The binder covers a mostly helical surface of the ribonuclease VapC from Halobacteria, where nonpolar side chains lie among charged ones and short loops.

Target sequence: MGGCQTSVLVDIDRGGVDGKVAALDEAGRHAISIVTVTELRLGVDLQYERGTDRHQQAIDDLDRLLPRFDVLPISRPVATTAATIIATLRQAGRPLDDLHDAYIAATARTRDLPVLTANVDHFDRIDDLRVVDWETF

Starting binder sequence: NEMKEMMEEMLEELEEMLKEEKNGKIIRNILALIMLLKFLLEEDEDDNDEIFKVIYEEYKEAKEEVKEEEEEEKKQ

In silico complex, binder last:
């Protein structure tokens, strides 16, 4: 029974790799999108100058964190689903502010995973998605 | 083919825009488009047209946002 908890797709923003992520390791192995990995690396490069100790420390922190997850790729079903989400919302007059949310949702739907996020309201417009708030996890 | 050539030109332009851009939201959206374009360029599949149409619309929006940002800087 100890392995019965459903894995989640973790939606980490650039400021969100703190103690809550560490607690996930105790609950089992979870997933993260390659899009989120890329955004986290970009965030380090935008916040810290390459060649500085602070930049290196931030990279080291990511290198310790990211191997704890199953990193999920952009697959054709993910790409197709993400494009459909983006187009549908734009046609409805409710376009996404952040395109990466479509990737997260598409990955979650394709892999049948709930999304664990601090930004529940980002996903309110996206149908057929199980969303779990960090605050209640 | 002609769509592939368009995608390669769009990719080059987005990568150049990324070098100059400082707005984090715009950067993230440019990166999201780059990742999907690179996926499409690696995958020669029948339904790429549908995905491409979505990318093209969002690419036009990204260009307009960059242009608007540049105009605001000139007013200062």
């Amino acid at each position: 029974m100890g392995g019965c908890q459903t894995s989640v797709l973790v939606d980490i923003d650039r400021g969100g790799v703190d103690g809550k992520v560490a607690a996930l390791d105790e609950a089992g192995r979870h997933a993260i999108s390659i899009v989120t990995v890329t955004e986290l690396r970009l965030g380090v490069d935008l916040q810290y100058e390459r060649g500085t100790d602070r930049h290196q420390q931030a990279i080291d922190d990511l290198d310790r964190l990211l191997p704890r997850f199953d990193v999920l790729p952009i697959s054709r079903p993910v790409a197709t689903t993400a494009a459909t989400i983006i187009a549908t919302l734009r046609q409805a007059g409710r376009p996404l502010d952040d395109l990466h949310d479509a990737y997260i949702a598409a990955t979650a739907r394709t892999r049948d995973l709930p999304v664990l996020t601090a930004n529940v309201d980002h996903f309110d417009r996206i149908d057929d998605l199980r969303v779990v708030d960090w605050e209640t996890f | 083919n002609e769509m592939k050539e368009m995608m390669e030109e769009m990719l080059e332009e987005l990568e150049e825009m990324l070098k100059e851009e400082k707005n984090g939201k715009i950067i993230r959206n440019i990166l999201a488009l780059i990742m999907l374009l690179k996926f499409l360029l690696e995958e020669d599949e029948d339904d790429n047209d549908e995905i491409f149409k979505v990318i093209y619309e969002e690419y036009k929006e990204a260009k307009e946002e960059v242009k608007e940002e540049e105009e605001e800087e000139k007013k200062q």

The binder's second helix runs from the target's L42 and L46, past L99 and Y103, to I74. Its third helix crosses the target's A79, A83 and I86, with R76 at one end and R90 at the other. All structures and outcomes here are model predictions, and none comes from an experiment. Each trial mutates the running best, initially the starting binder, and is compared with it.

## Trial 1: E61K

With E61K, predicted affinity decreases. The binder's E61, in the third helix, packs against the target's R90 and forms a salt bridge with it. Lysine only grazes R90, P95 and L96. The likely cost is replacing an attractive charge pair with neighboring positive charges.

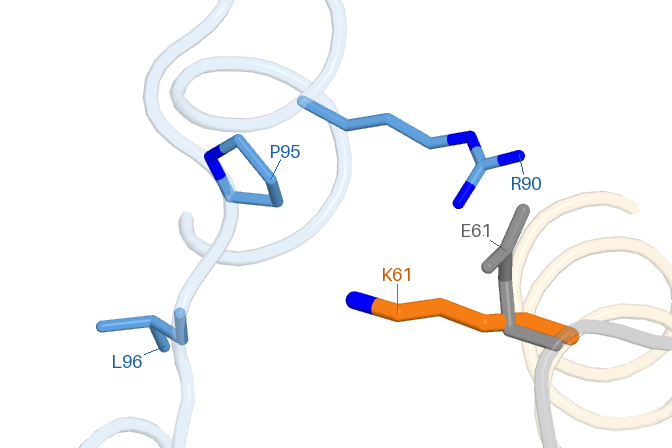
E61K beside the target's R90, P95 and L96, with the old side chain in gray, the new one in orange and target residues in blue. Here and below, any dashes link polar atoms that lie close in one sampled model; the text goes by what most predictions agree on, which may be fewer bonds.

## Trial 2: F39W/E45Y/D47T

Predicted affinity decreases sharply with F39W/E45Y/D47T. The binder's F39, in the second helix, lies against the target's I74, S75, R76 and A79. Tryptophan loses S75 but hydrogen-bonds to the I74 backbone. The new Y45 and T47 both hydrogen-bond to the target's R76, replacing packing and a salt bridge respectively. Removing negative charge around this arginine may hurt, though the mutations cannot be judged separately.

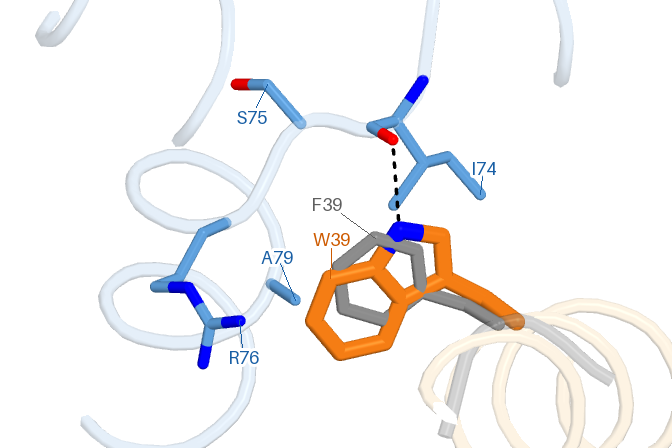
F39W with the target's I74, S75, R76 and A79.

## Trial 3: E45Y/I51V/E58F

E45Y/I51V/E58F brings a large decrease in predicted affinity. In the running best, the binder's E45 rests on the target's R76, I51 covers A79, T80 and A83, and E58 packs against I86 and L99 while pairing with R90. The mutant cannot be placed reliably on the target, so its contacts offer no explanation.

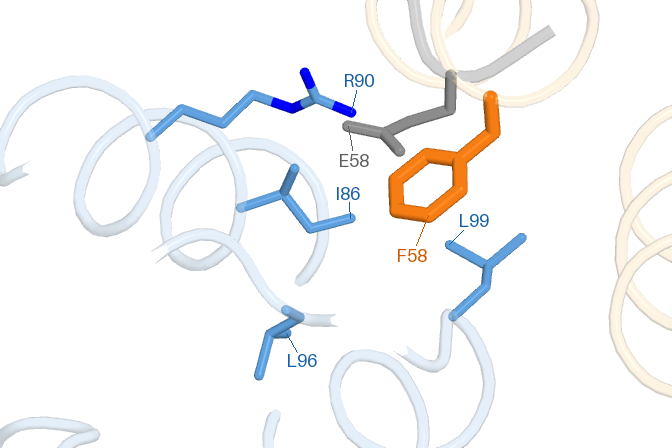
E58F with the target's I86, R90, L96 and L99.

## Trial 4: F39R

Under F39R, predicted affinity decreases. Arginine hydrogen-bonds to the target's I74 backbone and still touches S75 and R76, but gives up the ring's packing on I74 and A79. The binder's M35 also loses the target's I34. A backbone hydrogen bond seems a poor exchange for nonpolar packing, especially when it brings a positive charge near R76.

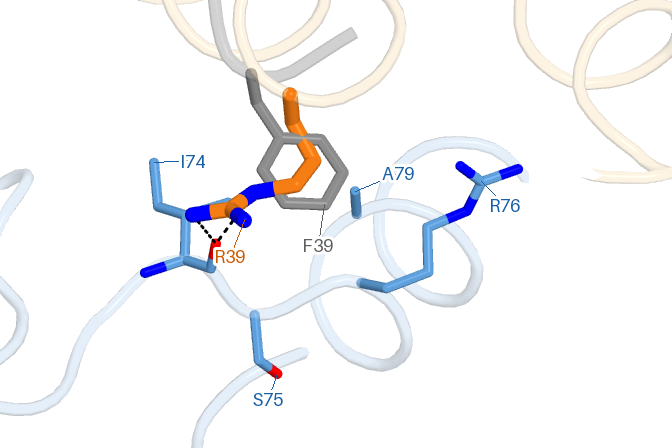
F39R with the target's I74, S75, R76 and A79.

## Trial 5: N48E

N48E decreases predicted affinity by a wide margin. The binder's N48, early in the third helix, hydrogen-bonds to the target's R76, whereas glutamate makes no consistent contact with the target. An acid might seem a natural partner for arginine, but this longer side chain may be badly placed, or repelled by the binder's own nearby acids.

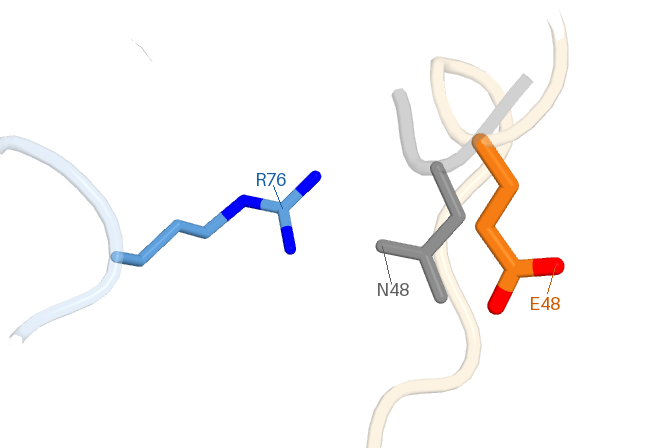
N48E and the target's R76.

## Trial 6: I27A

I27A increases predicted affinity by a wide margin. The binder's I27, in the second helix, packs against the target's L46, while alanine only brushes L42 and L46. The binder's first helix now reaches the target's L42 through L18, although D47 loses its salt bridge to R76. Removing a bulky branched side chain may let the helices settle more closely, and alanine also favors helix formation. This design becomes the running best.

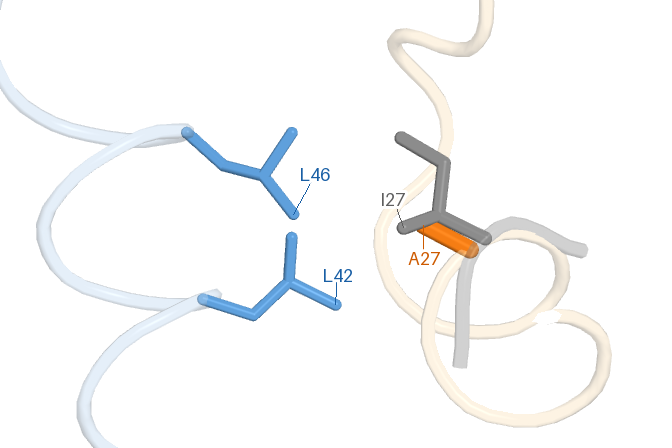
I27A with the target's L42 and L46.

## Trial 7: G24L/V54L/E58M

For G24L/V54L/E58M, predicted affinity decreases steeply. The binder's G24 scarcely meets the target's L46, whereas leucine packs against both L46 and R14. L54 adds the target's A87 to its contacts with A83 and I86. M58 keeps I86 and L99 but cannot form the salt bridge to R90.

Elsewhere, the binder's R28 loses its salt bridge to D98, E45 leaves R76, and I51 leaves A79. The added nonpolar contact apparently fails to repay these losses, but no single mutation can be blamed.

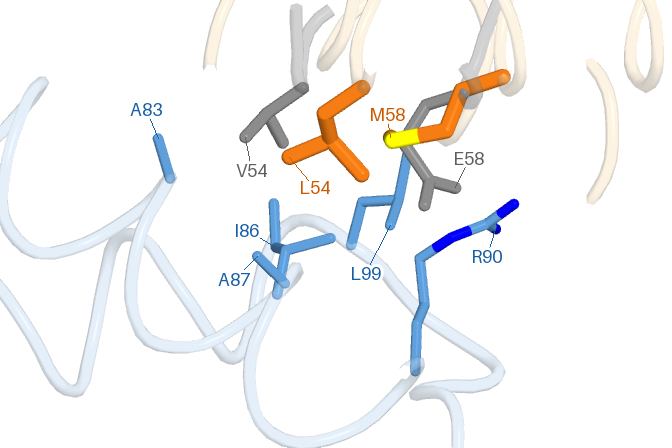
V54L and E58M with the target's A83, I86, A87, R90 and L99.

## Trial 8: E45D

E45D leaves predicted affinity essentially unchanged. In the loop between the binder's second and third helices, aspartate keeps glutamate's packing against the target's R76 and adds a salt bridge. The binder's L36 also gains a backbone hydrogen bond to Y103. An exposed charge pair may be worth little where other acids are already close. The running best keeps E45.

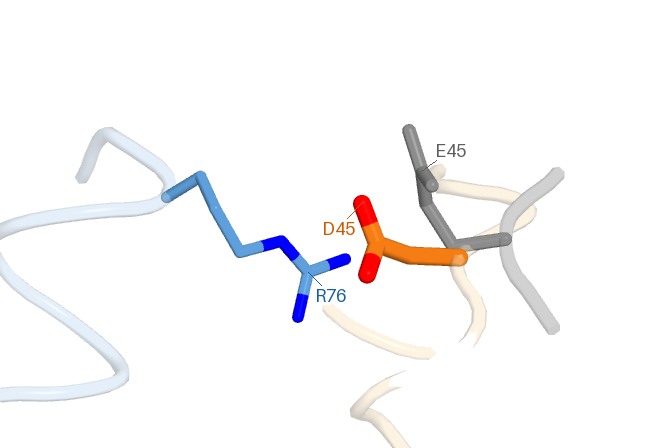
E45D and the target's R76.

## Trial 9: M35H

Predicted affinity decreases with M35H. The binder's M35, in the second helix, fits against the target's I34, V35, T38 and I74. Histidine hydrogen-bonds to T38 and keeps the other contacts except I34. This largely nonpolar patch probably suits a flexible, hydrophobic chain better than a rigid polar ring.

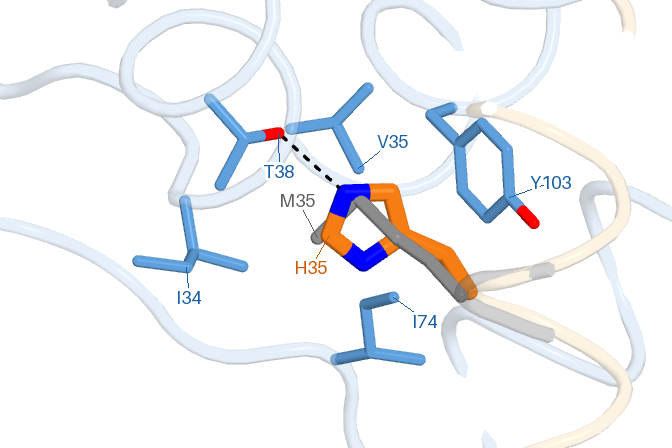
M35H with the target's I34, V35, T38, I74 and Y103.

## Trial 10: L33I/L36V/F39A

A large decrease in predicted affinity follows L33I/L36V/F39A, all in the second helix. The binder's I33 still meets the target's L99, but V36 keeps only Y103, losing A79, and A39 keeps only I74. The binder's A32 also loses its backbone hydrogen bond to Y103, and E61 its packing on R90. Losing the aromatic ring is a plausible cause, in line with F39R, but the other mutations may contribute.

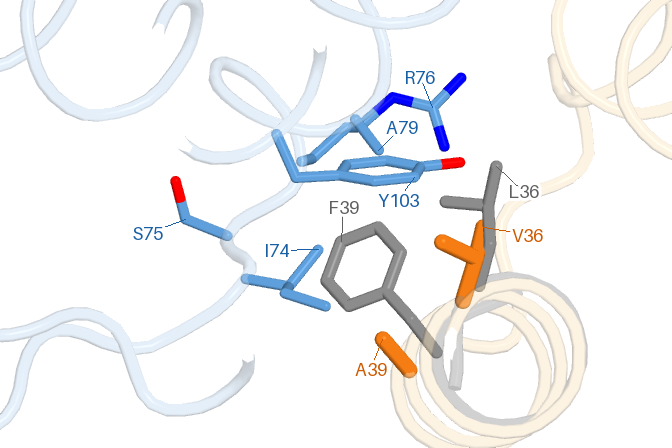
F39A and L36V with the target's I74, S75, R76, A79 and Y103.

## Trial 11: G24I/A32V/L36M

With G24I/A32V/L36M, predicted affinity increases. The binder's I24 packs against the target's L46, which glycine hardly reached. A32 touched only Y103, including through a backbone hydrogen bond, whereas V32 packs against L99, H100 and Y103. M36 adds I74 to leucine's contacts with A79 and Y103.

The binder's D47 regains its salt bridge to R76, while R28 loses its bridge to D98, M35 leaves I74, and I51 leaves A83. Fuller nonpolar packing along the second helix probably explains the gain, which belongs to the set as a whole. These mutations join I27A in the running best.

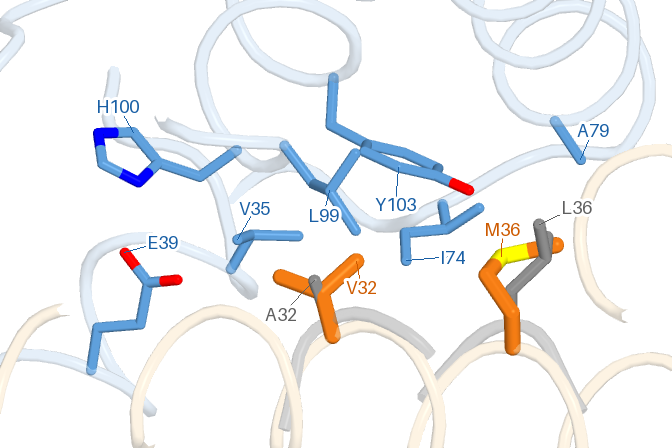
A32V and L36M with the target's V35, E39, I74, A79, L99, H100 and Y103.

## Trial 12: V32F

Predicted affinity holds about steady with V32F. Phenylalanine keeps valine's contacts with the target's L99, H100 and Y103 and extends to I86, while the binder's F39 loses A79. The site appears to have room for a ring without rewarding it, and V32 stays.

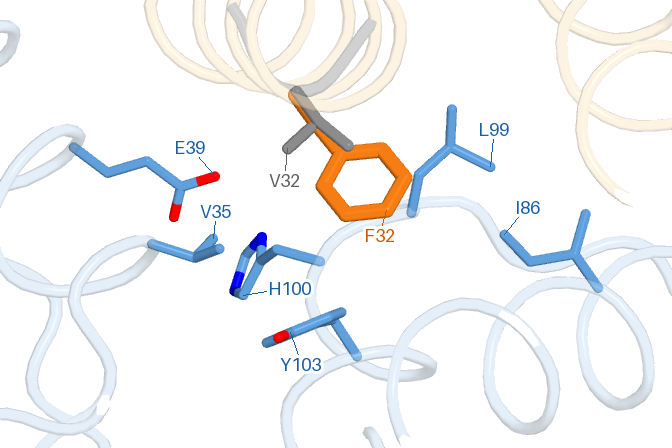
V32F with the target's V35, E39, I86, L99, H100 and Y103.

## Trial 13: R28V

R28V decreases predicted affinity. In the running best, the binder's R28 reaches from the second helix to pack against the target's E39 and form a salt bridge with it. Valine touches E39 and H100 but has no charge to offer. The binder's L31 also loses E39, and V54 loses A87, though I51 regains A83. The missing charge pair is the likeliest cause.

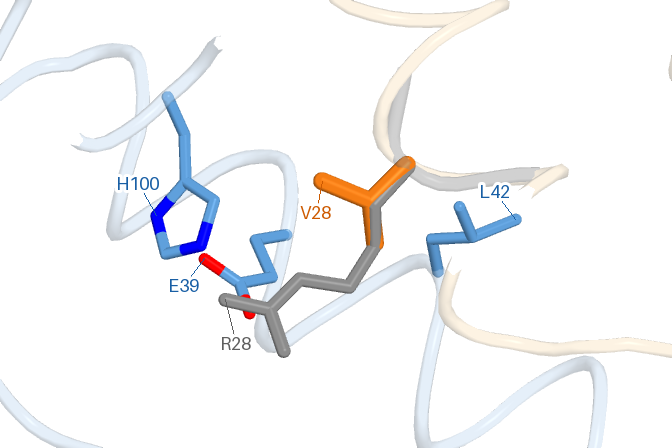
R28V with the target's E39, L42 and H100.

## Trial 14: E43W

When E43W is introduced, predicted affinity decreases. The binder's loop residue E43 makes only glancing contact with the target's R76. Tryptophan spreads over I74, S75, R76 and A79, while the binder's F39 loses S75, R76 and A79. The new ring seems to compete for a patch that is already well covered.

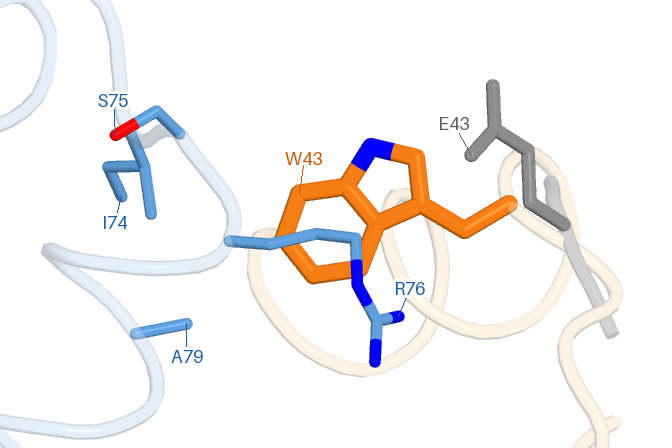
E43W with the target's I74, S75, R76 and A79.

## Trial 15: N29F/L31F/E58S

N29F/L31F/E58S decreases predicted affinity greatly. In the running best, the binder's N29 hydrogen-bonds to the backbone of the target's D97 and L99, L31 packs against T38, E39 and L42, and E58 pairs with R90. The model finds no dependable placement for the mutant, leaving the cause unresolved.

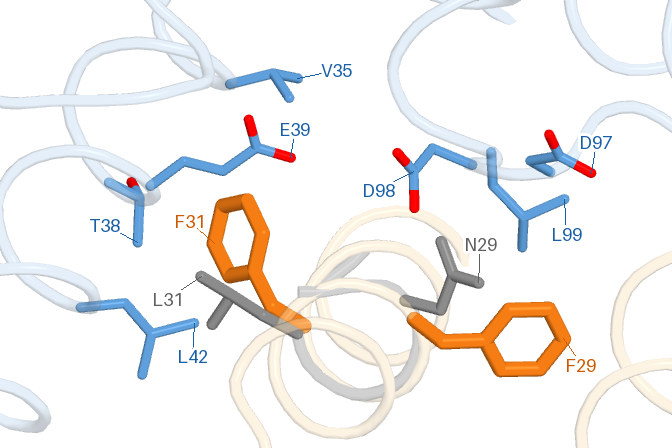
L31F and N29F with the target's V35, T38, E39, L42, D97, D98 and L99.

## Trial 16: M36A

M36A makes no appreciable difference to predicted affinity. The binder's methionine packs against the target's I74, A79 and Y103, whereas alanine just skims Y103. The binder's M35 regains I74, perhaps compensating. Bulk at position 36 seems dispensable in this design, although the running best retains M36.

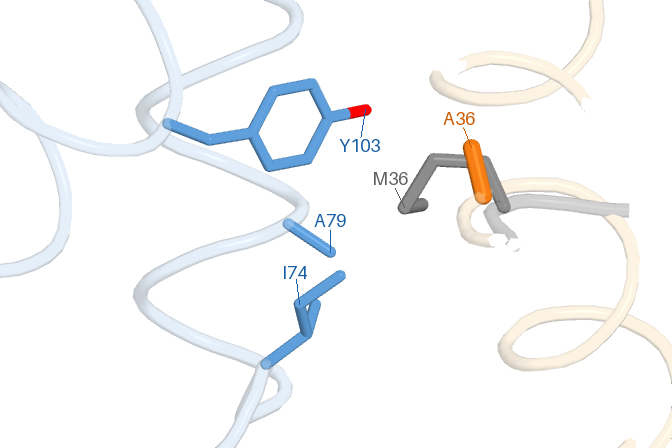
M36A with the target's I74, A79 and Y103.

## Trial 17: R28T/L31R/N48T

Predicted affinity decreases heavily under R28T/L31R/N48T. The binder's T28 touches the target's E39 and H100 but lacks the salt bridge. R31 keeps only T38, giving up leucine's packing on E39 and L42, and the binder's L18 loses L42 too. T48 preserves the hydrogen bond to R76. The lost charge pair, as in R28V, and the uncovered L42 are plausible causes, though neither is isolated here.

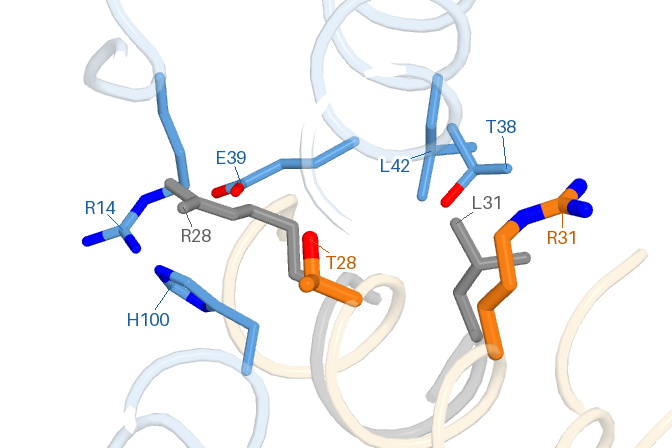
R28T and L31R with the target's R14, T38, E39, L42 and H100.

## Trial 18: N29F

With N29F alone, predicted affinity decreases. Phenylalanine still packs against the target's L99, but cannot make asparagine's hydrogen bonds to the D97 and L99 backbone. Backbone groups there probably need a polar partner. The milder loss than in trial 15 suggests that L31F, E58S or both added to that result.

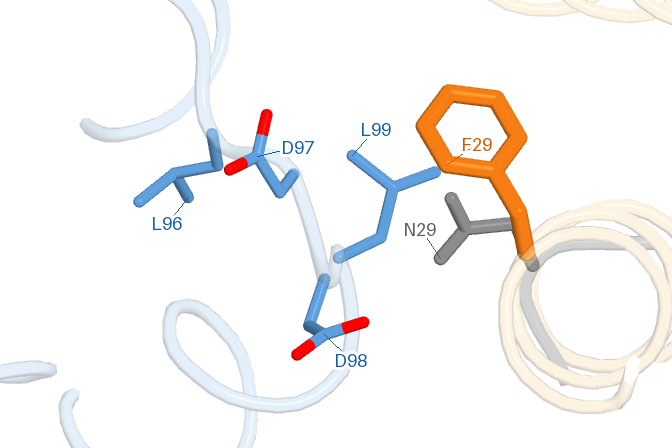
N29F with the target's L96, D97, D98 and L99.

## What the target favors

The best design carries G24I/I27A/A32V/L36M. Its predicted affinity increases greatly over the start, and its interface is modelled with confidence.

Final binder sequence: NEMKEMMEEMLEELEEMLKEEKNIKIARNILVLIMMLKFLLEEDEDDNDEIFKVIYEEYKEAKEEVKEEEEEEKKQ

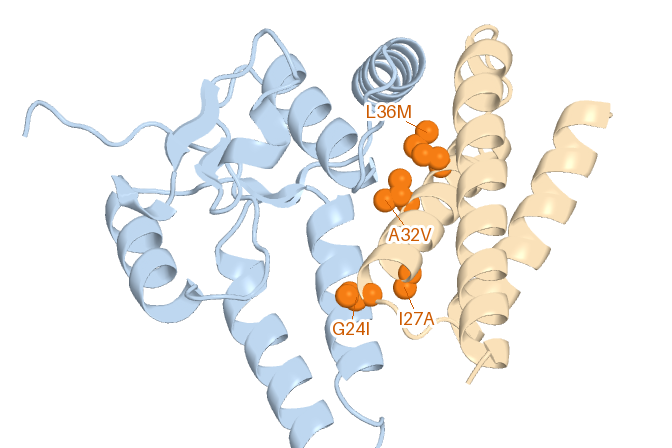
The whole final complex, with the target in pale blue, the binder in pale orange and side chains that differ from the start as orange spheres.

The predictions favor a largely nonpolar face on the binder's second helix: methionine at 35 against the target's I34, V35 and T38, and phenylalanine at 39 over I74 to A79. A small side chain at 27 gives the largest gain. Isoleucine at 24 and valine at 32 are supported only as part of a combination, while 32 tolerates a ring and 36 tolerates alanine.

Around that face, the predictions favor specific polar partners: the binder's R28 for the target's E39, N29 for the D97 and L99 backbone, N48 for R76, and E61 for R90. The binder's L31, I51, V54 and E58 also sit in the interface, but were changed only in losing combinations, so the case for keeping each is less direct.

The predictions argue against histidine at binder position 35, positive charge at 39 or 61, glutamate at 48, hydrophobic replacements at 28 or 29, and a bulky ring at 43 that competes with F39.